Nanobody design against a RelE/StbE family toxin

This site on a RelE/StbE family addiction module toxin posed a mixed chemical problem. Its helices carried hydrophobic side chains among acidic ones, beside a strand with backbone groups available for hydrogen bonding, so a binder had to cover nonpolar surface without stranding charges. Nothing was measured in the lab: structures and outcomes alike were computational predictions.

Target sequence: MFSKKYRLSYLPLFYEDLDEKVTYIAEKLKNPKAANDLLDKVESAIMERLPVAESFEPYHSVRERRYSYYRIYVDNYIIYYVVIDDDPNDLVMEVRRFLYNGQNRDNMV

Starting nanobody: DVQLQASGGGSVQAGGSLRLSCVASQNISRYYLTGWYRQVPGSQRERVALIIRDLIIQAGSVEGRFTISRDNAKNSIYLQMNNLKPEDSAVYYCRALGRFEYWGQGTQVTVSS

Predicted structure:
């Protein structure tokens, strides 16, 4: 038995999503403590998932995709990532989106 | 790949100030998230302050004592640290995240009571 190693990658859209949600909490809701807590949870969730990126149930999308999507639940949000395995010697966990739970996510992923 | 060179650490008395600098080998504006983390031996790195696109956010533990800034023309990220406390003693690391993540080598800050 071996553990796979994944290289961590992020899409620009993930940072746009993160900025939007954190700014809303910190500035519009005037709750910088909650904004900081969310950032800590997101970072921890991604780092904890990285060594086991493929060990969870893939997200079942209505659209056909090149790579299966996976989900990480953080509070009322979902982090979406894929595993890029075109080269078995260079596996990548690519973090793509950070969306509200209950958004119409099929059009956004 | 970008290389990040952190500097500006040192020893100061409680209540003092330090300014940390992090110089990037490439255009820093290419990175969506930049910031400073710190680590005390035996603990995990903790976030101190970040710039995410246009948002500046600081950890509660540094409540208005620290100010992060970025100068794209100098490819640099700064952390102005005022009213330093012994609890702020740590190795401070700068971080840049774009497609991939990059870390500086760290700079030691020691605050004596």
């Amino acid at each position: 038995m071996f553990s796979k190693k994944y290289r961590l990658s992020y899409l620009p859209l993930f940072y746009e999503d993160l900025d939007e949600k954190v700014t809303y909490i910190a500035e519009k809701l005037k709750n910088p403590k909650a904004a900081n807590d969310l950032l800590d949870k997101v970072e921890s969730a991604i780092m904890e998932r990285l060594p086991v990126a493929e060990s969870f149930e893939p997200y079942h999308s209505v659209r056909e995709r090149r790579y299966s999507y996976y989900r990480i639940y953080v509070d009322n949000y979902i982090i979406y990532y894929v595993v890029i395995d075109d080269d078995p010697n260079d596996l990548v966990m690519e973090v793509r989106r950070f969306l509200y739970n209950g958004q119409n996510r099929d059009n956004m992923v | 790949d970008v290389q990040l060179q952190a500097s500006g650490g040192g020893s100061v008395q409680a209540g003092g100030s330090l300014r940390l600098s992090c110089v990037a080998s490439q255009n820093i504006s290419r990175y969506y998230l930049t910031g400073w983390y710190r680590q005390v031996p035996g603990s995990q790195r903790e976030r101190v302050a970040l710039i995410i696109r246009d948002l500046i956010i600081q950890a509660g533990s540094v409540e208005g004592r620290f100010t992060i800034s970025r100068d794209n023309a100098k490819n640099s990220i700064y952390l102005q640290m005022n009213n330093l406390k012994p609890e702020d003693s740590a190795v401070y690391y700068c971080r840049a995240l774009g497609r991939f993540e990059y870390w500086g080598q760290g700079t030691q800050v020691t605050v004596s009571s």

Numbering is sequential along each chain rather than by an antibody scheme. Mutations are always in the binder, and each variant was compared with the baseline, the best design up to that point.

The first variant combined L33->I in CDR1 with I52->L and I57->F in CDR2. L33 had packed against target Y15, I52 against target D19, and I57 against target A35, N36 and L39. The modelled interface improved, and this became the baseline. I33 kept its contact, L52 added target L18, and F57 added target V22. Fuller coverage of the hydrophobic helical surface probably helped, though no mutation could be credited alone.

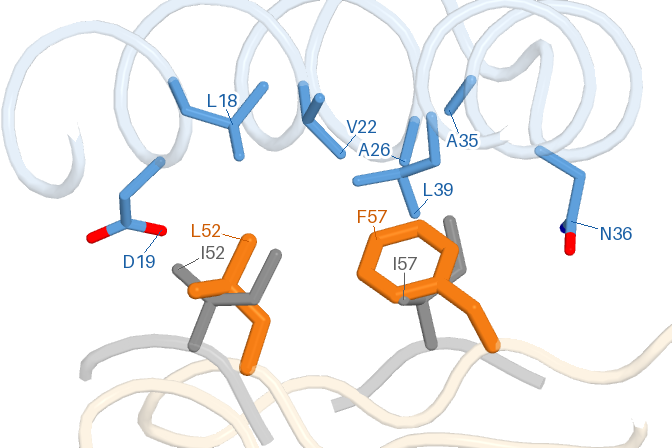
I57->F and I52->L near target L18, D19, V22 and L39, with old side chains gray, new ones orange and target residues blue. Here and below, any dashes link polar atoms that lie close in one sampled model; some don't hold up in repeat predictions, and the text doesn't count them.

Next came I33->G, L50->A and Q58->T. I33 had rested on target Y15, L50 in CDR2 had grazed target L39, and Q58 had made a backbone hydrogen bond to target N36. The combination was predicted to be deleterious. T58 preserved that bond, but G33 and A50 had no consistent contact, suggesting that the smaller side chains left hydrophobic surface uncovered.

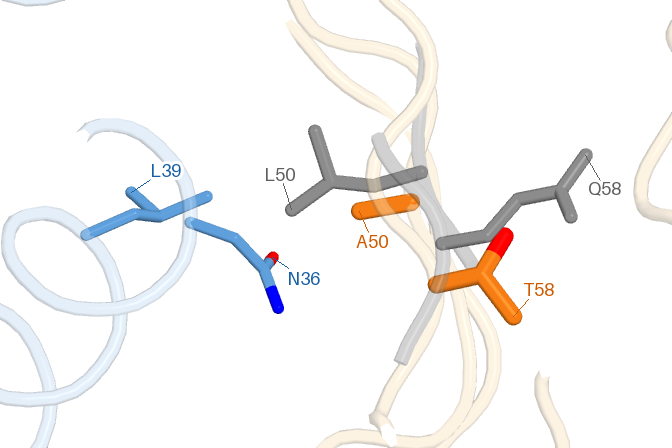
Q58->T and L50->A beside target N36 and L39.

L52->N, R53->N and F57->W altered CDR2, where L52 had contacted target L18 and D19, R53 had formed a salt bridge with D19, and F57 had spanned target V22, A35, N36 and L39. The modelled interface deteriorated sharply, leaving no reliable pose. Lost hydrophobicity, lost charge and an oversized ring were all plausible causes.

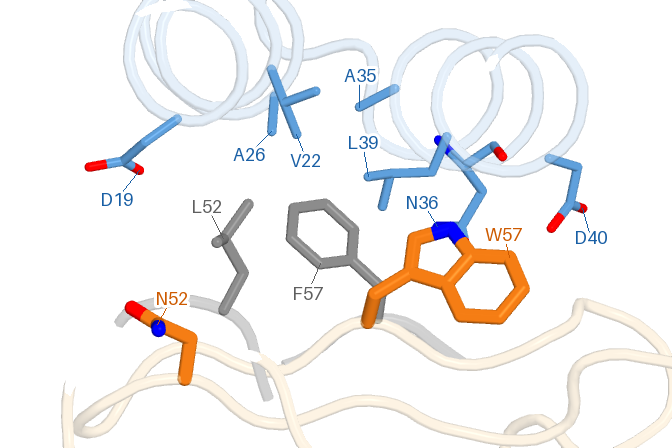
F57->W and L52->N, superimposed on the baseline, near target D19, V22 and L39.

In CDR3, R99->Y was paired with E101->W. R99 had hydrogen-bonded to target S9, paired backbones with target Y10 and formed a salt bridge with target E94; E101 had only brushed target L8. The pair was expected to hurt. Y99 kept the backbone pairing and hydrogen-bonded to E94, and W101 packed on L8, but the bonds to S9 disappeared, as did binder Q58's bond to target N36. The added aromatic packing apparently did not compensate.

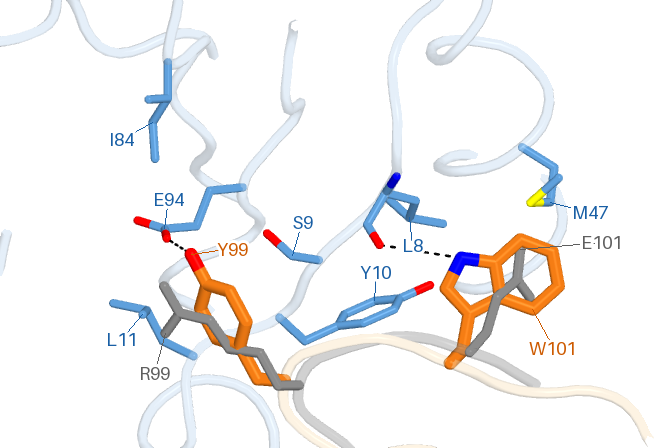
R99->Y and E101->W beside target L8, S9, Y10 and E94.

F57->V and R99->V replaced the ring lying between target V22 and L39 and the arginine engaging target S9, Y10 and E94. The predicted effect was strongly deleterious. V57 reached only target N36 and L39, and V99 retained only the backbone pairing with Y10. Valine was probably too short to bridge the helices at position 57, although both patches lost contacts together.

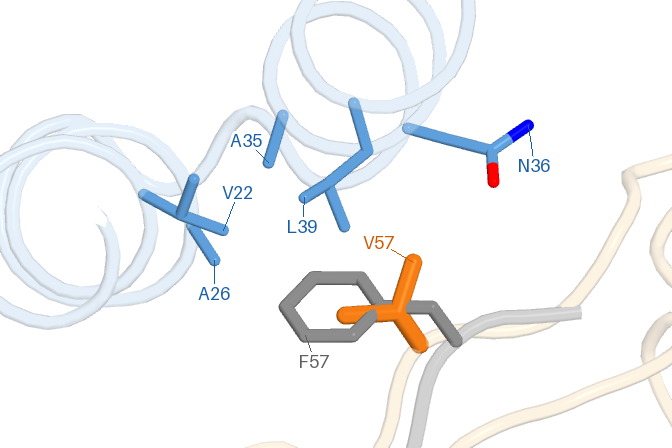
F57->V near target V22, A35, N36 and L39.

Another variant carried Y32->M, R95->H and F100->D. Y32 in CDR1 had touched target Y15, while in CDR3 R95 had formed a salt bridge with target E43 and F100 had lain against target R7 and S9. The modelled interface deteriorated greatly, and no pose could be trusted. Mostly uncharged histidine would be a poor partner for E43, which may have contributed.

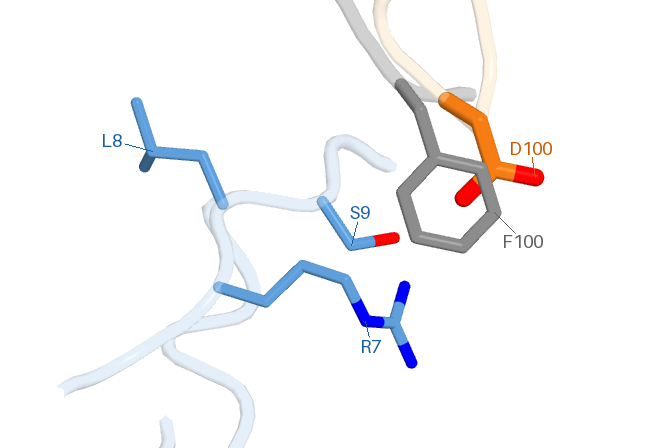
F100->D beside target R7, L8 and S9.

The same positions, facing target Y15, E43 and the R7 and S9 pair respectively, then received Y32->F, R95->S and F100->I. This was predicted to be deleterious. F32 packed on target Y15 and E16, but S95 made no lasting contact and I100 merely skimmed target L8. The missing salt bridge was a likely cost, confounded by weaker strand packing.

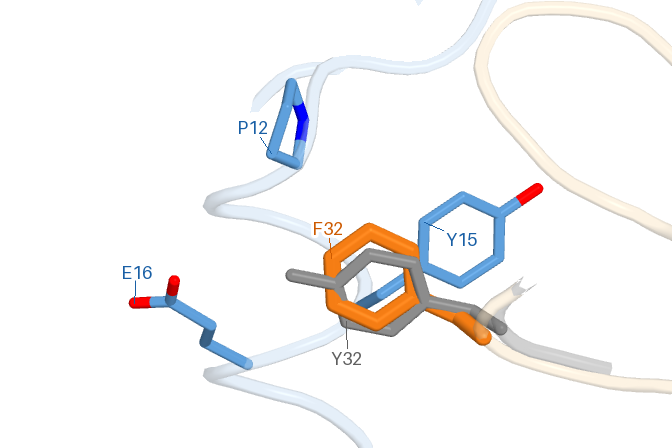
Y32->F near target P12, Y15 and E16.

Y32->L, R99->P and F100->P changed the tyrosine on target Y15 and the CDR3 residues along target R7, S9 and Y10. They were expected to hurt badly, and the model found no convincing pose. Proline lacks an amide hydrogen and restricts the backbone, so it probably disrupted pairing with the strand.

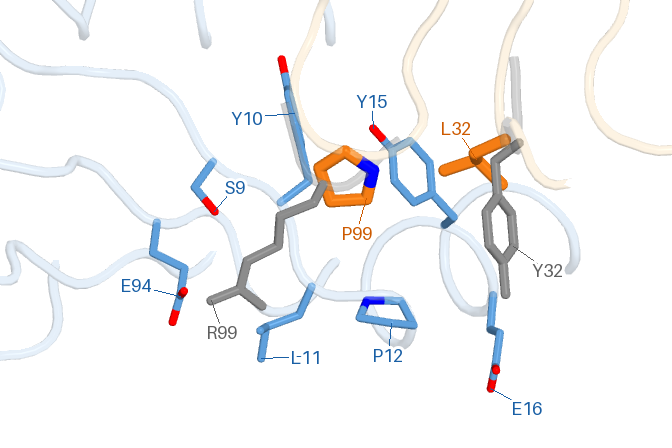
R99->P and Y32->L, superimposed on the baseline, near target S9, Y10 and Y15.

L55->S, F57->H and R95->Y followed. L55 in CDR2 had touched target T23, F57 had covered target V22 and L39, and R95 had paired with target E43. The modelled interface deteriorated severely, with no dependable pose. A polar ring on hydrophobic surface and the removal of E43's countercharge could each have been responsible.

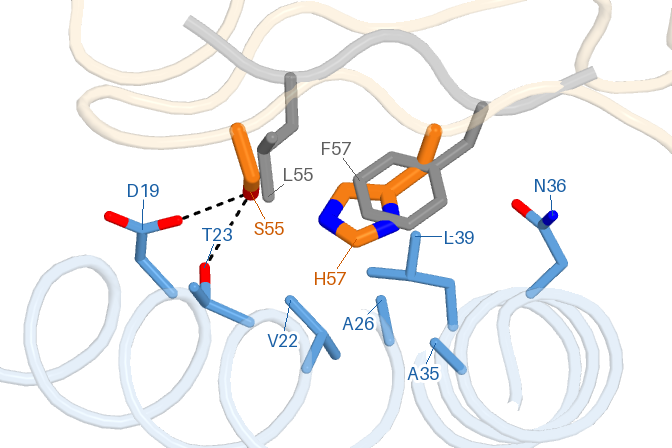
F57->H and L55->S near target V22, T23 and L39.

I33->M, R99->W and F100->K replaced a contact with target Y15 and those with target R7, S9, Y10 and E94. The prediction was strongly deleterious, and the binder's placement became uncertain. Lysine beside target R7 might have been repelled, but no contacts were available to test that idea.

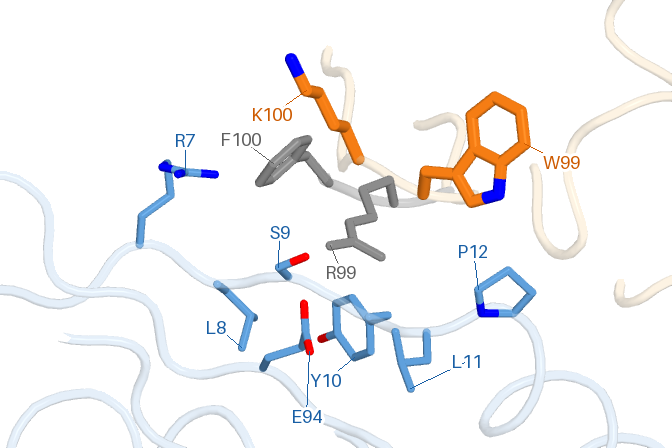
R99->W and F100->K near target R7, S9, Y10 and E94.

R53->Y came with L97->E and G98->P in CDR3. R53 had paired with target D19, L97 had packed on target Y15, and the G98 backbone had hydrogen-bonded to Y15. The set was expected to hurt greatly and gave no credible pose. Putting a charge against the aromatic ring while constraining the neighboring backbone may have spoiled the fit around Y15.

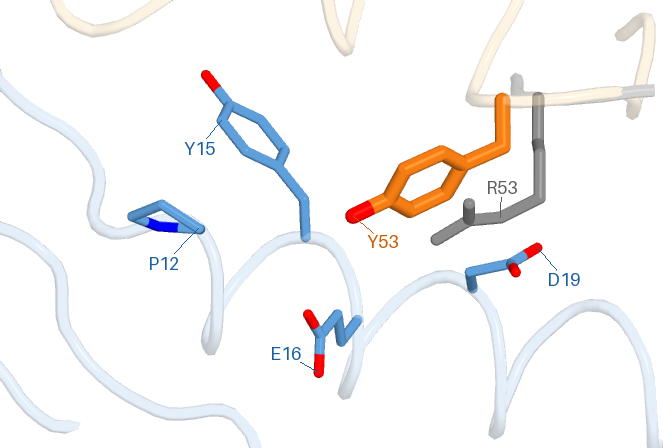
R53->Y near target Y15, E16 and D19.

F57->P, R99->S and F100->E altered both the helical contact at target V22 and L39 and the strand contact from target R7 to Y10. The modelled interface deteriorated sharply, and the binder adopted a different pose. P57 now met target Y15, S99 grazed target P32, and E100 had no stable partner. Weakening both patches presumably left too little to hold the original orientation.

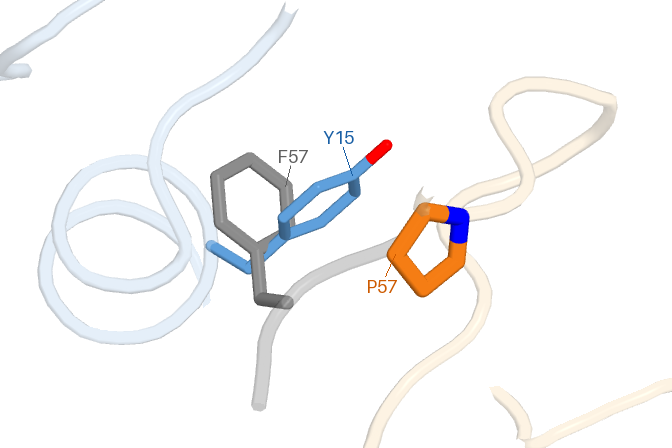
F57->P beside target Y15, with the two binders superimposed.

Y32->G, L55->Y and F100->I changed residues that had touched target Y15, target T23, and target R7 and S9, respectively. Together they were predicted to be neutral, and the baseline stayed. G32 and I100 made only faint contacts, while Y55 spread over target T23, A26 and E27, perhaps offsetting those losses. Since F100->I was tolerated here, R95->S became the stronger suspect in the earlier variant containing both.

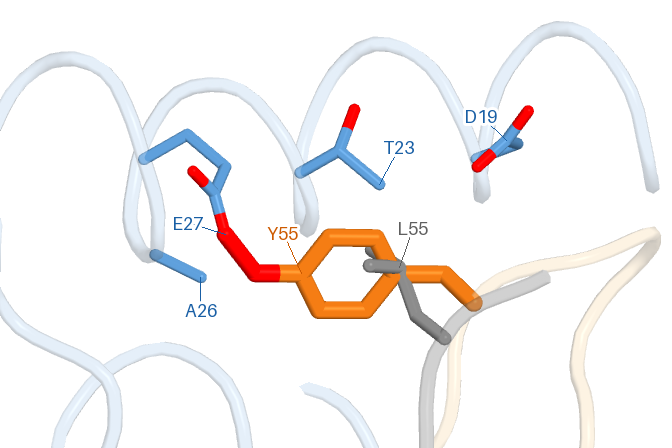
L55->Y near target T23, A26 and E27.

L50->I was combined with R99->K. L50 had hardly reached target L39, and R99 had engaged target S9, Y10 and E94. The pair was predicted to be beneficial and was carried forward. I50 packed properly on L39, while K99 kept the backbone bonds to S9 and Y10 but lacked the E94 salt bridge. Better packing seemed the likelier source of the gain, and that bridge appeared dispensable.

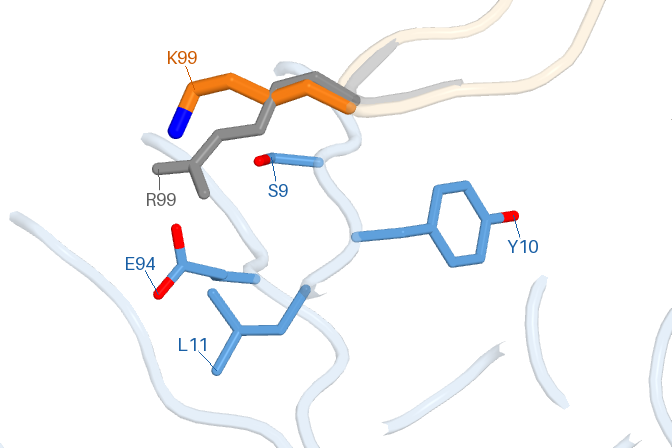
R99->K beside target S9, Y10 and E94.

On that baseline, L55->F, F57->M and F100->S replaced residues touching target T23 and E27, the target patch including V22 and L39, and target R7 and S9. The modelled interface deteriorated greatly. F55 broadened its packing and M57 kept the same partners, while S100 barely reached R7. Lost strand packing or methionine's flexibility may have mattered, but the contacts did not explain so large a decline.

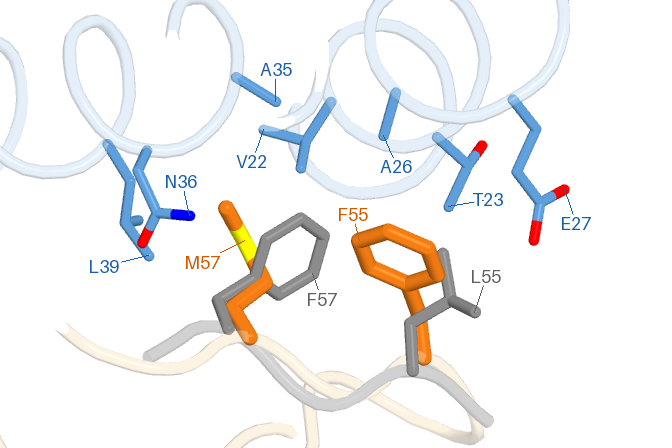
F57->M and L55->F near target V22, T23, E27 and L39.

R30->I, L55->N and L97->M were then combined. R30 in CDR1 had had no regular contact, L55 had packed on target T23 and E27, and L97 on target Y15. The variant was expected to help and became the baseline. I30 remained out of contact, N55 hydrogen-bonded to target D19 and T23, and M97 covered target Y10 as well as Y15. These gains apparently outweighed the loss of binder R53's salt bridge to D19 and binder K99's bond to target S9.

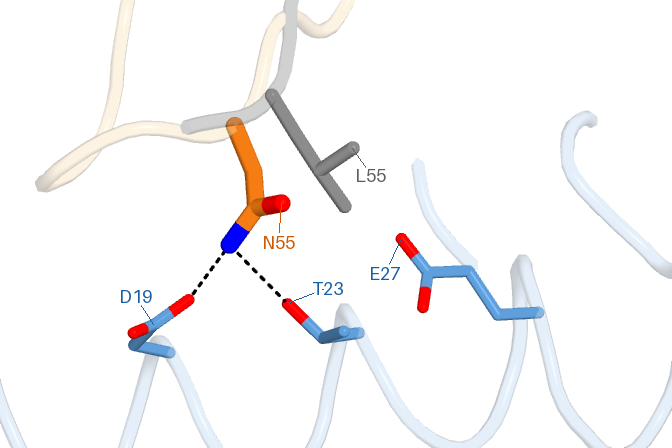
L55->N near target D19, T23 and E27.

R53->K, N55->F and K99->T replaced packing on target D19, hydrogen bonds to target D19 and T23, and a residue paired with the target Y10 backbone. The modelled interface was essentially unchanged, so the baseline was kept. K53 formed a salt bridge with target E16, F55 packed on T23, and T99 preserved the pairing. The new interactions may have balanced the lost hydrogen bonds.

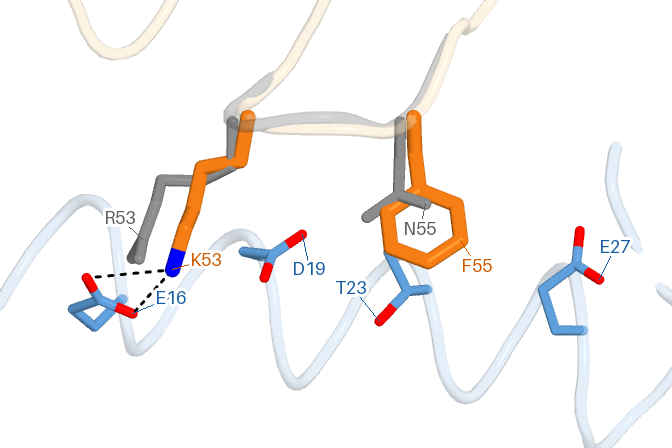
N55->F and R53->K near target E16, D19 and T23.

I50->S and F100->L changed the residues packed on target L39 and on target R7 and S9. They were predicted to be deleterious. S50 scarcely touched L39 and L100 kept only S9, suggesting a cost from thinner packing at one or both sites.

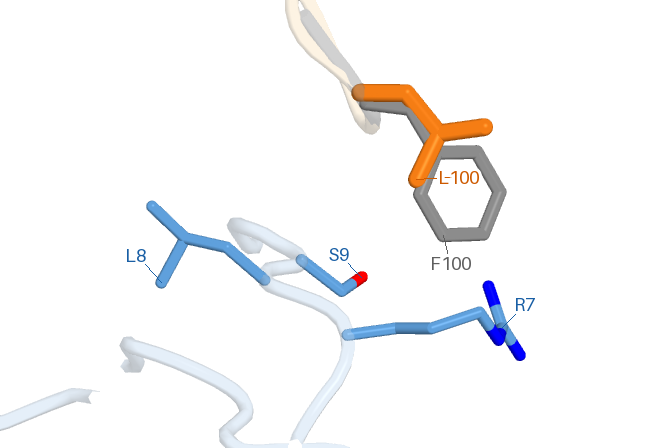
F100->L beside target R7, L8 and S9.

The best design overall carried R30->I, L33->I, L50->I, I52->L, L55->N, I57->F, L97->M and R99->K. Its modelled interface was confidently predicted and far better than the starting one.

Final nanobody: DVQLQASGGGSVQAGGSLRLSCVASQNISIYYITGWYRQVPGSQRERVAIILRDNIFQAGSVEGRFTISRDNAKNSIYLQMNNLKPEDSAVYYCRAMGKFEYWGQGTQVTVSS

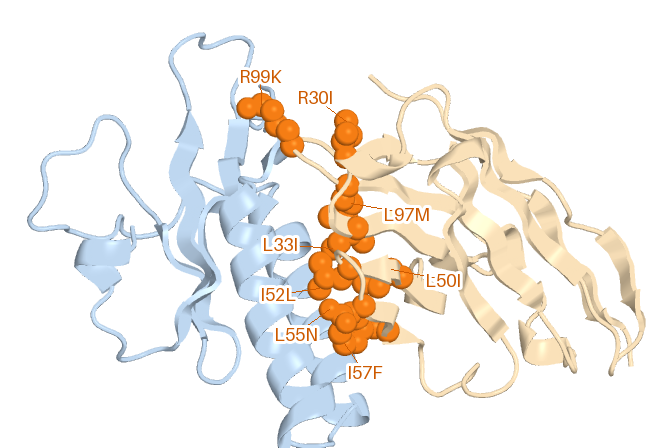
The final complex, with the target pale blue, the binder pale orange and side chains differing from the start as orange spheres.

The predictions favored hydrophobic coverage of the target helices: phenylalanine at binder position 57 across target V22 and L39, isoleucine at 50 on L39, leucine at 52 on target L18, and isoleucine at 33 and methionine at 97 around target Y15. They also favored keeping binder R95 opposite target E43. Binder framework residues Y37 and R47 supplied polar contacts to target E43, N36 and D40, but were never varied. Along the strand, the backbone pairing of binder 99 with target Y10 seemed more important than a salt bridge, with G98 bonded to target Y15 and F100 a sound choice over target R7 and S9.

Binder position 55 accommodated asparagine or an aromatic ring, 53 accepted arginine or lysine, and 32 tolerated glycine in one combination. The predictions disfavored variants that replaced F57 or R95, shrank position 50, put proline in CDR3, or placed a charge at 97 or 100. Because mutations always came in groups, these preferences remained inferences about individual positions.